# Reshaping a helical minibinder for a cold shock-like protein

The starting design was a 92-residue minibinder that laid its first and third helices against a cold shock-like protein from 16SrX. Every structure and binding outcome here was computed, with no affinity measurement behind it.

Target sequence: MSEKETKHCTEKIKGVCRWFNKDKGFGFLQKLDSDSQDIFFHQTDIKCEGFRSLDEGEEVEFTLVQGEKGPQAIEIVRFTKQSIK

Starting design: QEQEEEEEDENEDDDEELINLFMEVQRYRNDPERIRRLRRRNRRLKRRILNKRKAYAAKYGGNALKAGGFSEQDLKALEYLEKKIDELLNAS

Co-folded model of the target and the binder:
């Protein structure tokens, strides 16, 4: 029985969009647990079928990684539109 | 008439500087000397963006700001950082 290794150590983190510049395609998230830094993201890291943009205050889930300039969010998924199922 | 964009390096420098400002304010929040330098850098970037918006509007008309890539969202980000910086300096 071969098991696919789902050893993905990056945990999803819940956050909220602080602001997003649609013209330049980047913005910053903030973790919901407060005290956290603003976390950079690029619009191409928004993983959704629709618009690759976020509104201020929109809740998301994301994976935190280390980017060139510090922590960066990838695999960003909008939280409010997603079924809780 | 030359419709030249500003030098690409300047535009990329503005984006990198905005990102750097966000990162450095968080990183050095307990260092008032660095925070004061970040405040000056933040103000300088804000003025540069304002000046570029004015020059762009003067060259292409006021409606071009919507299409020009210099959005007020960048200014909002810099105003947010300015307020955060002032809070850090008052707390120290």
């Amino acid at each position: 029985m071969s098991e696919k290794e789902t050893k993905h150590c990056t945990e999803k983190i819940k956050g909220v969009c602080r602001w997003f510049n649609k013209d330049k395609g980047f913005g910053f998230l903030q973790k919901l647990d407060s005290d956290s830094q603003d976390i950079f993201f690029h619009q191409t890291d928004i993983k959704c079928e629709g618009f690759r943009s976020l509104d201020e205050g929109e809740e998301v889930e994301f994976t935190l990684v280390q980017g060139e300039k510090g922590p960066q969010a990838i695999e960003i998924v909008r939280f409010t539109k997603q079924s809780i199922k | 008439q030359e419709q030249e964009e500003e030098e690409e390096d300047e535009n990329e420098d503005d984006d990198e500087e905005l990102i750097n400002l966000f990162m450095e304010v968080q990183r050095y929040r307990n260092d008032p000397e660095r925070i004061r330098r970040l405040r000056r850098r933040n103000r300088r970037l804000k003025r540069r963006i304002l000046n570029k918006r004015k020059a762009y509007a003067a060259k292409y008309g006021g409606n071009a700001l919507k299409a020009g890539g210099f959005s007020e969202q960048d200014l909002k980000a810099l105003e947010y950082l300015e307020k955060k910086i002032d809070e850090l300096l008052n707390a120290s």

The target offered an aromatic patch on its strands, made of Trp19, Phe26, Phe28 and Phe40. The binder's first helix covered it with Leu18, Ile19, Phe22 and Met23, while Ala77 on the third helix rested against the tryptophan. Around the rim, binder Asp15, Glu16 and Lys84 formed salt bridges with target Lys24, Lys69 and Asp38, respectively, and binder Asp74 hydrogen-bonded to target Asn21.

Each candidate made one mutation in the binder and was compared with the running best, initially this starting design.

## 1. Lys66→Pro

Binder Lys66 sat in a loop, with no lasting hold on the target. With proline there, expected binding was about the same, and the mutation was not kept. Proline made no stable contact either. It restricts the backbone, but this loop apparently tolerated that.

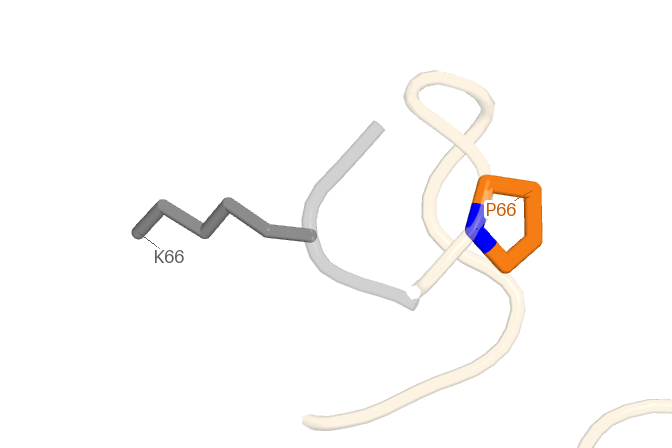
Lys66→Pro, with the old binder laid onto the new pose, the old side chain gray and the new one orange; target residues, blue in these close-ups, are too distant to appear. Here and below, any dashes link polar atoms that lie close in one sampled model; the text goes by what most predictions agree on, which may be fewer bonds.

## 2. Phe22→Met

On the first helix, Phe22 lay against target Trp19, Phe28 and Asp38. The methionine candidate was expected to be neither a stronger nor a weaker binder, so phenylalanine stayed. Met22 touched only target Phe28, suggesting that a flexible hydrophobic chain could do the essential job without a ring.

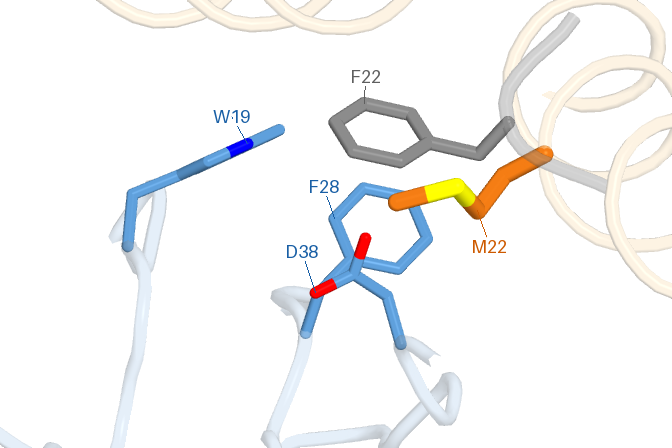
Phe22→Met beside target Trp19, Phe28 and Asp38.

## 3. Asp15→His

Asp15, also on the first helix, leaned against target Lys24 and formed a salt bridge with it. Histidine gave what was expected to be a weaker binder and was dropped. The complex could not be modelled with confidence. A mostly neutral ring cannot supply a negative charge, so losing the bridge was the likely cost.

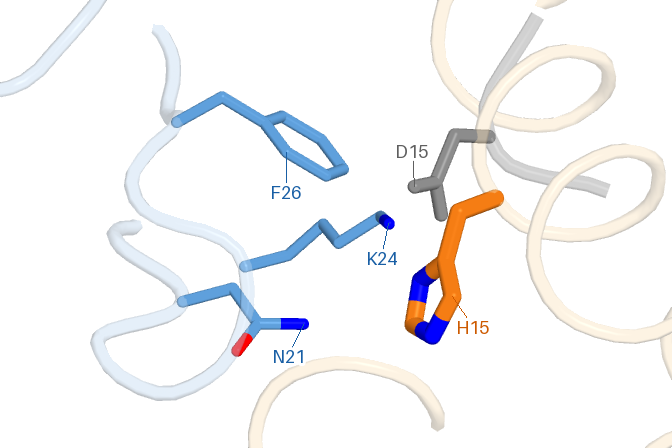
Asp15→His near target Asn21, Lys24 and Phe26.

## 4. Asp15→Lys

This mutation reversed the charge on the same partner of target Lys24. The candidate was expected to be a weaker binder, and aspartate remained. Again no reliable arrangement emerged. Lysine would both remove the salt bridge and bring like charges together, though the histidine result suggested that removal alone could be enough.

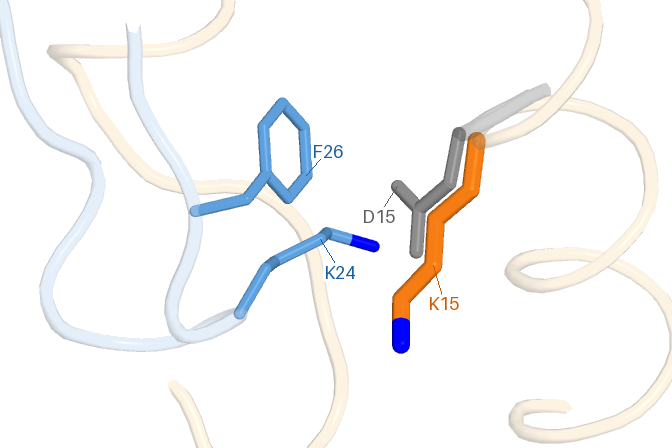
Asp15→Lys laid onto the earlier design's pose, with target Lys24 and Phe26.

## 5. Asn20→Val

Asn20 on the first helix only grazed target Lys69. Valine left expected binding essentially level and was not adopted. It found no persistent partner. Elsewhere, the backbone of binder Gly69 gained a hydrogen bond to target Lys24, while binder Phe22 left target Trp19. Position 20 seemed to contribute little at this stage.

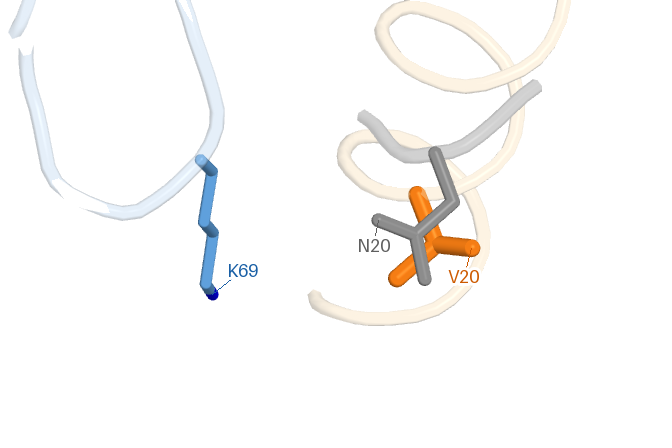
Asn20→Val beside target Lys69.

## 6. Gln73→Asn

Gln73 on the third helix rested on target Asn21, and asparagine shortened it by one carbon. No real change in binding was expected, so the starting design remained the running best. Asn73 merely brushed target Trp19, Phe20 and Asn21, which suggested that the original snug contact was dispensable.

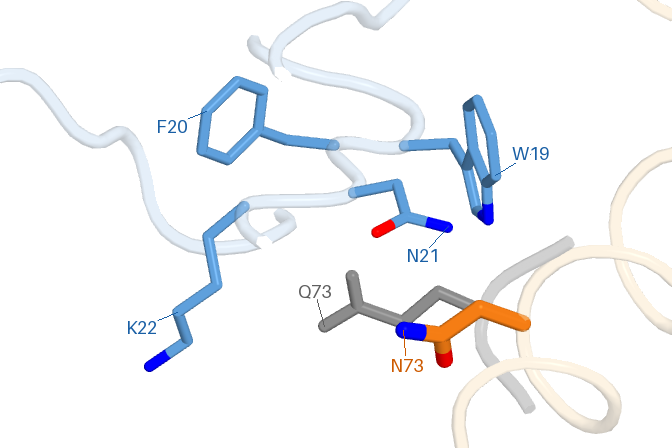
Gln73→Asn near target Trp19, Phe20, Asn21 and Lys22.

## 7. Met23→Phe

Met23 reached from the first helix to target Phe40 and Lys69. The phenylalanine candidate was expected to be a stronger binder and became the running best.

The ring kept those neighbors and extended to target Gly70. Meanwhile, target Trp19 gained contact with binder Gln73 and lost it with binder Phe22. A broad, rigid ring probably filled the space between the aromatic patch and the adjoining loop better than methionine had.

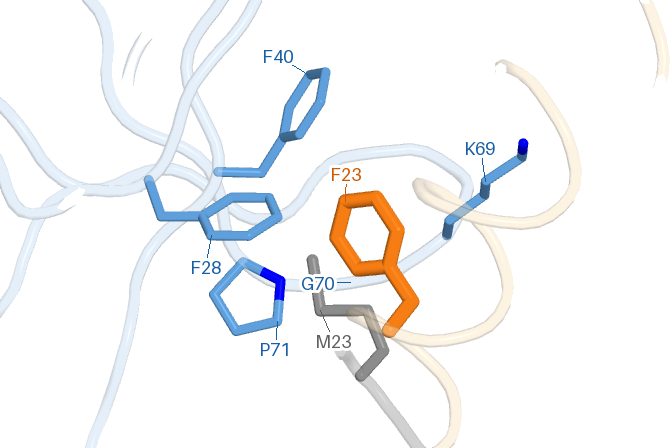
Met23→Phe among target Phe28, Phe40, Lys69, Gly70 and Pro71.

## 8. Phe23→Leu

Next, leucine replaced the new ring lying against target Phe40, Lys69 and Gly70. The result was expected to be a much weaker binder and was discarded. Its placement on the target was uncertain. Hydrophobicity alone evidently did not suffice: short, branched leucine may have lacked the reach that both methionine and phenylalanine offered.

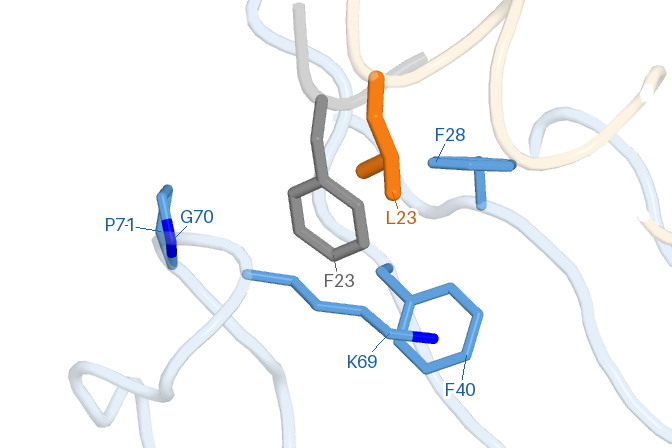
Phe23→Leu among target Phe28, Phe40, Lys69, Gly70 and Pro71.

## 9. Phe22→Lys

In the running best, Phe22 nestled against target Phe28, Asp38, Ile39 and Phe40. Lysine made this a far weaker binder by prediction, so the ring stayed. No trustworthy complex was obtained. Since methionine had been tolerated earlier, the likely problem was burying a charge among hydrophobic residues, even with target Asp38 nearby.

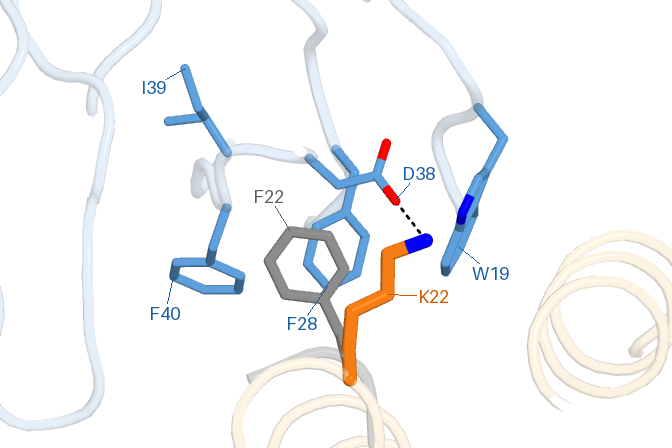
Phe22→Lys near target Trp19, Phe28, Asp38, Ile39 and Phe40.

## 10. Asp15→Leu

Asp15 still touched target Lys24 and paired with its charge. Swapping in leucine produced a candidate expected to be a weaker binder, which was set aside. Its binding geometry was unresolved. Leucine resembles aspartate in shape, so this result, together with histidine and lysine, pointed to the negative charge as the important feature.

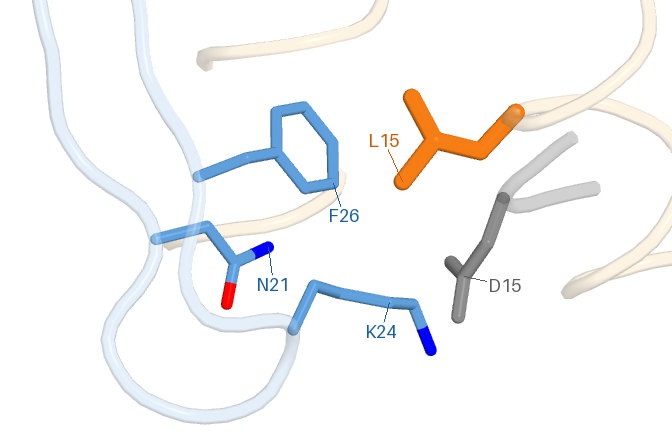
Asp15→Leu near target Asn21, Lys24 and Phe26.

## 11. Ile19→Met

Ile19 on the first helix contacted both Phe26 and Phe40 of the target. A weaker binder was expected with methionine, and isoleucine was retained.

Met19 held on to target Phe26 but lost Phe40. Binder Phe22 also regained target Trp19 as binder Gln73 let go of it. Isoleucine's compact branch probably bridged the two rings better than a flexible chain could.

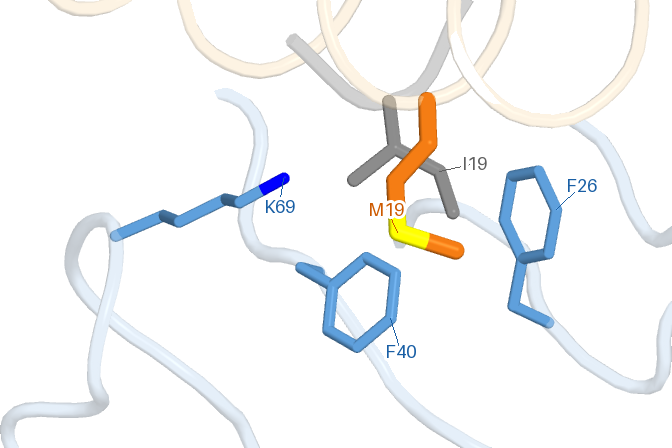
Ile19→Met beside target Phe26, Phe40 and Lys69.

## 12. Phe23→Tyr

This mutation added a hydroxyl to the ring resting on target Phe40, Lys69 and Gly70. The candidate was expected to bind about as well as the running best, which kept its phenylalanine.

Tyr23 preserved those contacts, reached target Pro71 and hydrogen-bonded to its backbone. The ring seemed to provide the benefit, with the new bond perhaps only repaying the cost of taking the hydroxyl out of water.

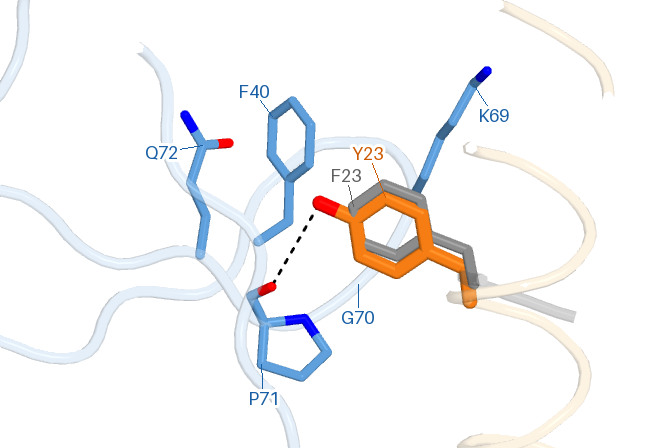
Tyr23→Phe's parent ring and its replacement in Phe23→Tyr, near target Phe40, Lys69, Gly70, Pro71 and Gln72.

## 13. Ala77→Gly

Ala77 on the third helix pressed its methyl group against target Trp19. Removing that group gave a candidate expected to be a stronger binder, and it took over as the running best.

Gly77 only skimmed target Trp19 and Phe28, but other binder residues engaged. Tyr80 settled on target Phe28, Gln73 hydrogen-bonded to the backbone of target Phe20, and the Gly69 backbone bonded to target Lys24. Glycine usually destabilizes helices, but here it may have let the helix sit closer.

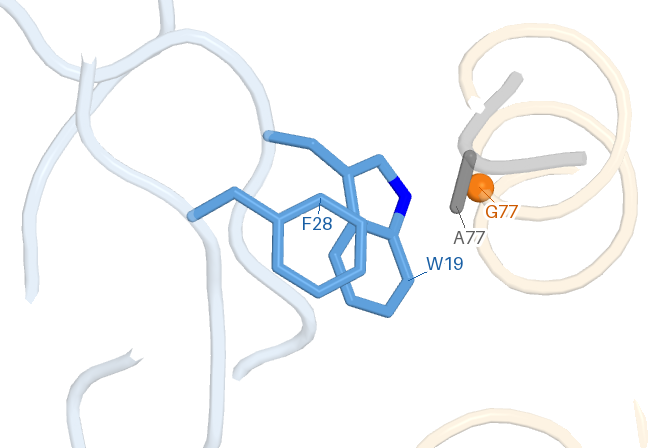
Ala77→Gly beside target Trp19 and Phe28.

## 14. Gln26→Asn

By now, Gln26 on the first helix made only glancing contact with target Asp38. The shorter asparagine was expected to make a weaker binder and was not carried forward.

Asn26 hydrogen-bonded to the backbone of target Asp38, and binder Lys84 came to rest against that residue. However, binder Gln73 lost target Trp19, and binder Leu81 lost target Phe28. The gains at the rim may have come at the expense of covering the aromatic patch.

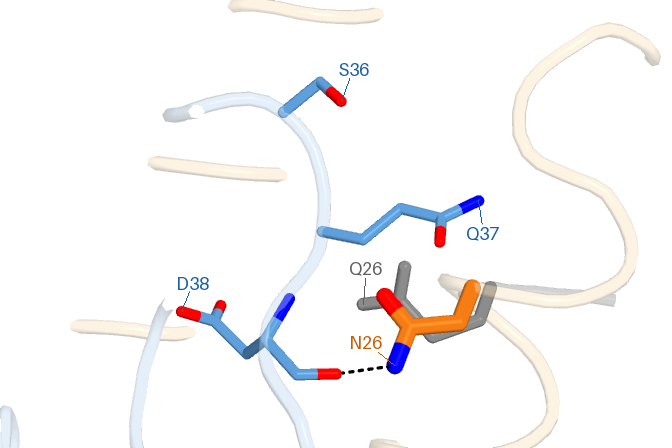
Gln26→Asn near target Ser36, Gln37 and Asp38.

## 15. Leu18→Phe

Leu18 on the first helix lay against target Trp19 and Phe26. With phenylalanine, a stronger binder was expected, and this became the running best.

Phe18 kept those contacts and also reached target Phe28, which binder Leu81 no longer touched. Farther out, binder Lys66 formed a salt bridge with target Asp23. The larger ring probably fitted the aromatic cluster more fully.

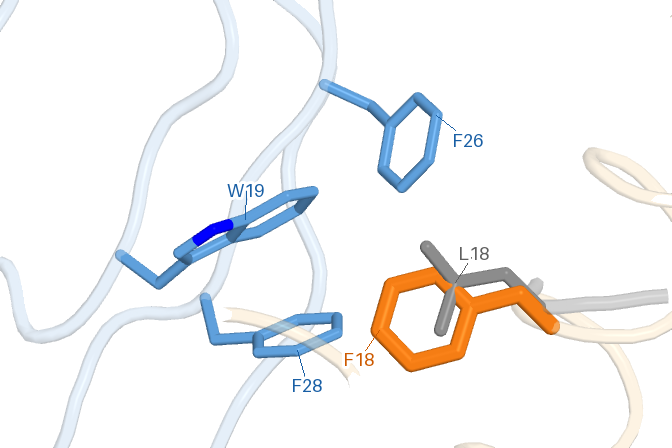
Leu18→Phe among target Trp19, Phe26 and Phe28.

## 16. Lys66→Pro

The loop mutation returned in a new setting, with Lys66 now paired to target Asp23. Expected binding hardly moved, and lysine stayed. Pro66 had no consistent target contact, while binder Lys84 moved against target Asp38. The lost salt bridge was probably worth little, as is common for pairs exposed on loops.

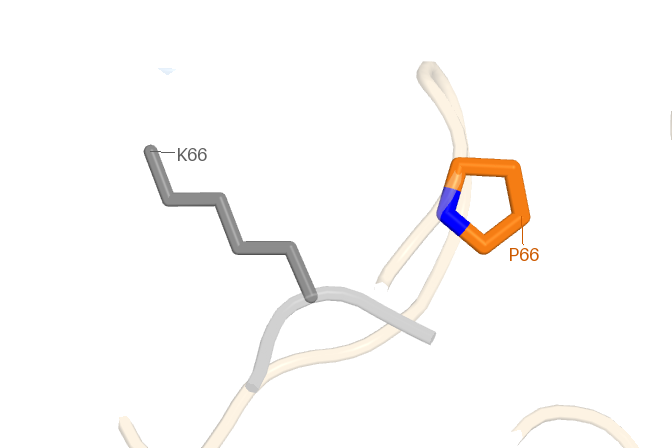
Lys66→Pro, with the old binder laid onto the new pose and no target residue near enough to draw.

## 17. Asp74→Ser

Asp74 on the third helix hydrogen-bonded to target Asn21 and formed a salt bridge with target Lys24. The serine candidate was expected to be a weaker binder, leaving the running best unchanged.

Ser74 kept the hydrogen bond but lost the bridge. The binder's loop also lost its links from Lys66 to target Asp23 and from Gly69 to target Lys24, although binder Gln26 gained a bond to the backbone of target Asp38. The negative charge probably helped hold this whole edge together.

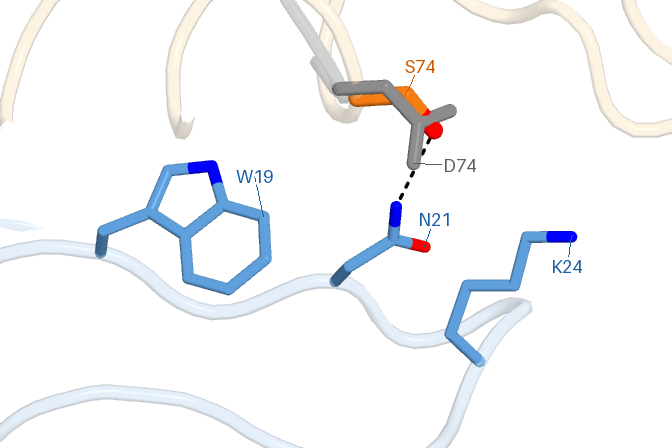
Asp74→Ser near target Trp19, Asn21 and Lys24.

## The final design

The best design overall was candidate 15, combining Met23→Phe, Ala77→Gly and Leu18→Phe. It was expected to be a much stronger binder than the start, and its interface was modelled with confidence.

Final sequence: QEQEEEEEDENEDDDEEFINLFFEVQRYRNDPERIRRLRRRNRRLKRRILNKRKAYAAKYGGNALKAGGFSEQDLKGLEYLEKKIDELLNAS

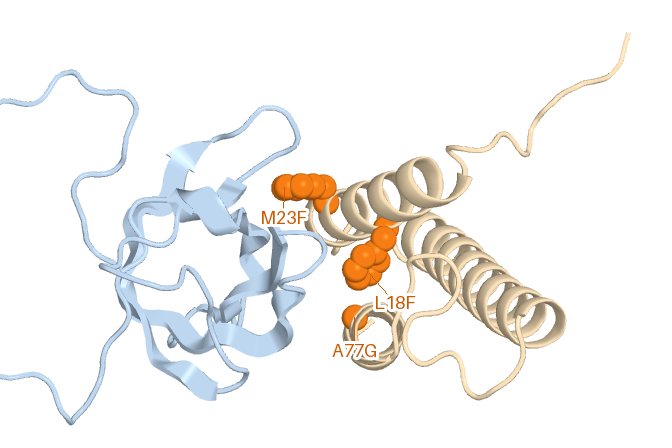
The final complex, with the target pale blue, the binder pale orange and the side chains that differ from the start as orange spheres.

## What this target wants from a binder

The predictions favored close hydrophobic coverage of target Trp19, Phe26, Phe28 and Phe40. On the binder, that meant phenylalanine at 18, isoleucine at 19, phenylalanine or methionine at 22, and an aromatic ring at 23, either phenylalanine or tyrosine. At 77 they favored glycine, apparently leaving room for Gln73 and Tyr80 to engage.

At the rim, they favored aspartate at binder positions 15 and 74, both facing target Lys24. Binder positions 20, 66 and 73 tolerated the replacements tried.

The changes to avoid, by these predictions, were above all lysine at 22 and leucine at 23, followed by loss of either aspartate, methionine at 19 and asparagine at 26. An extra hydrogen bond alone did not bring stronger predicted binding; the gains came with a better fit against the aromatic patch.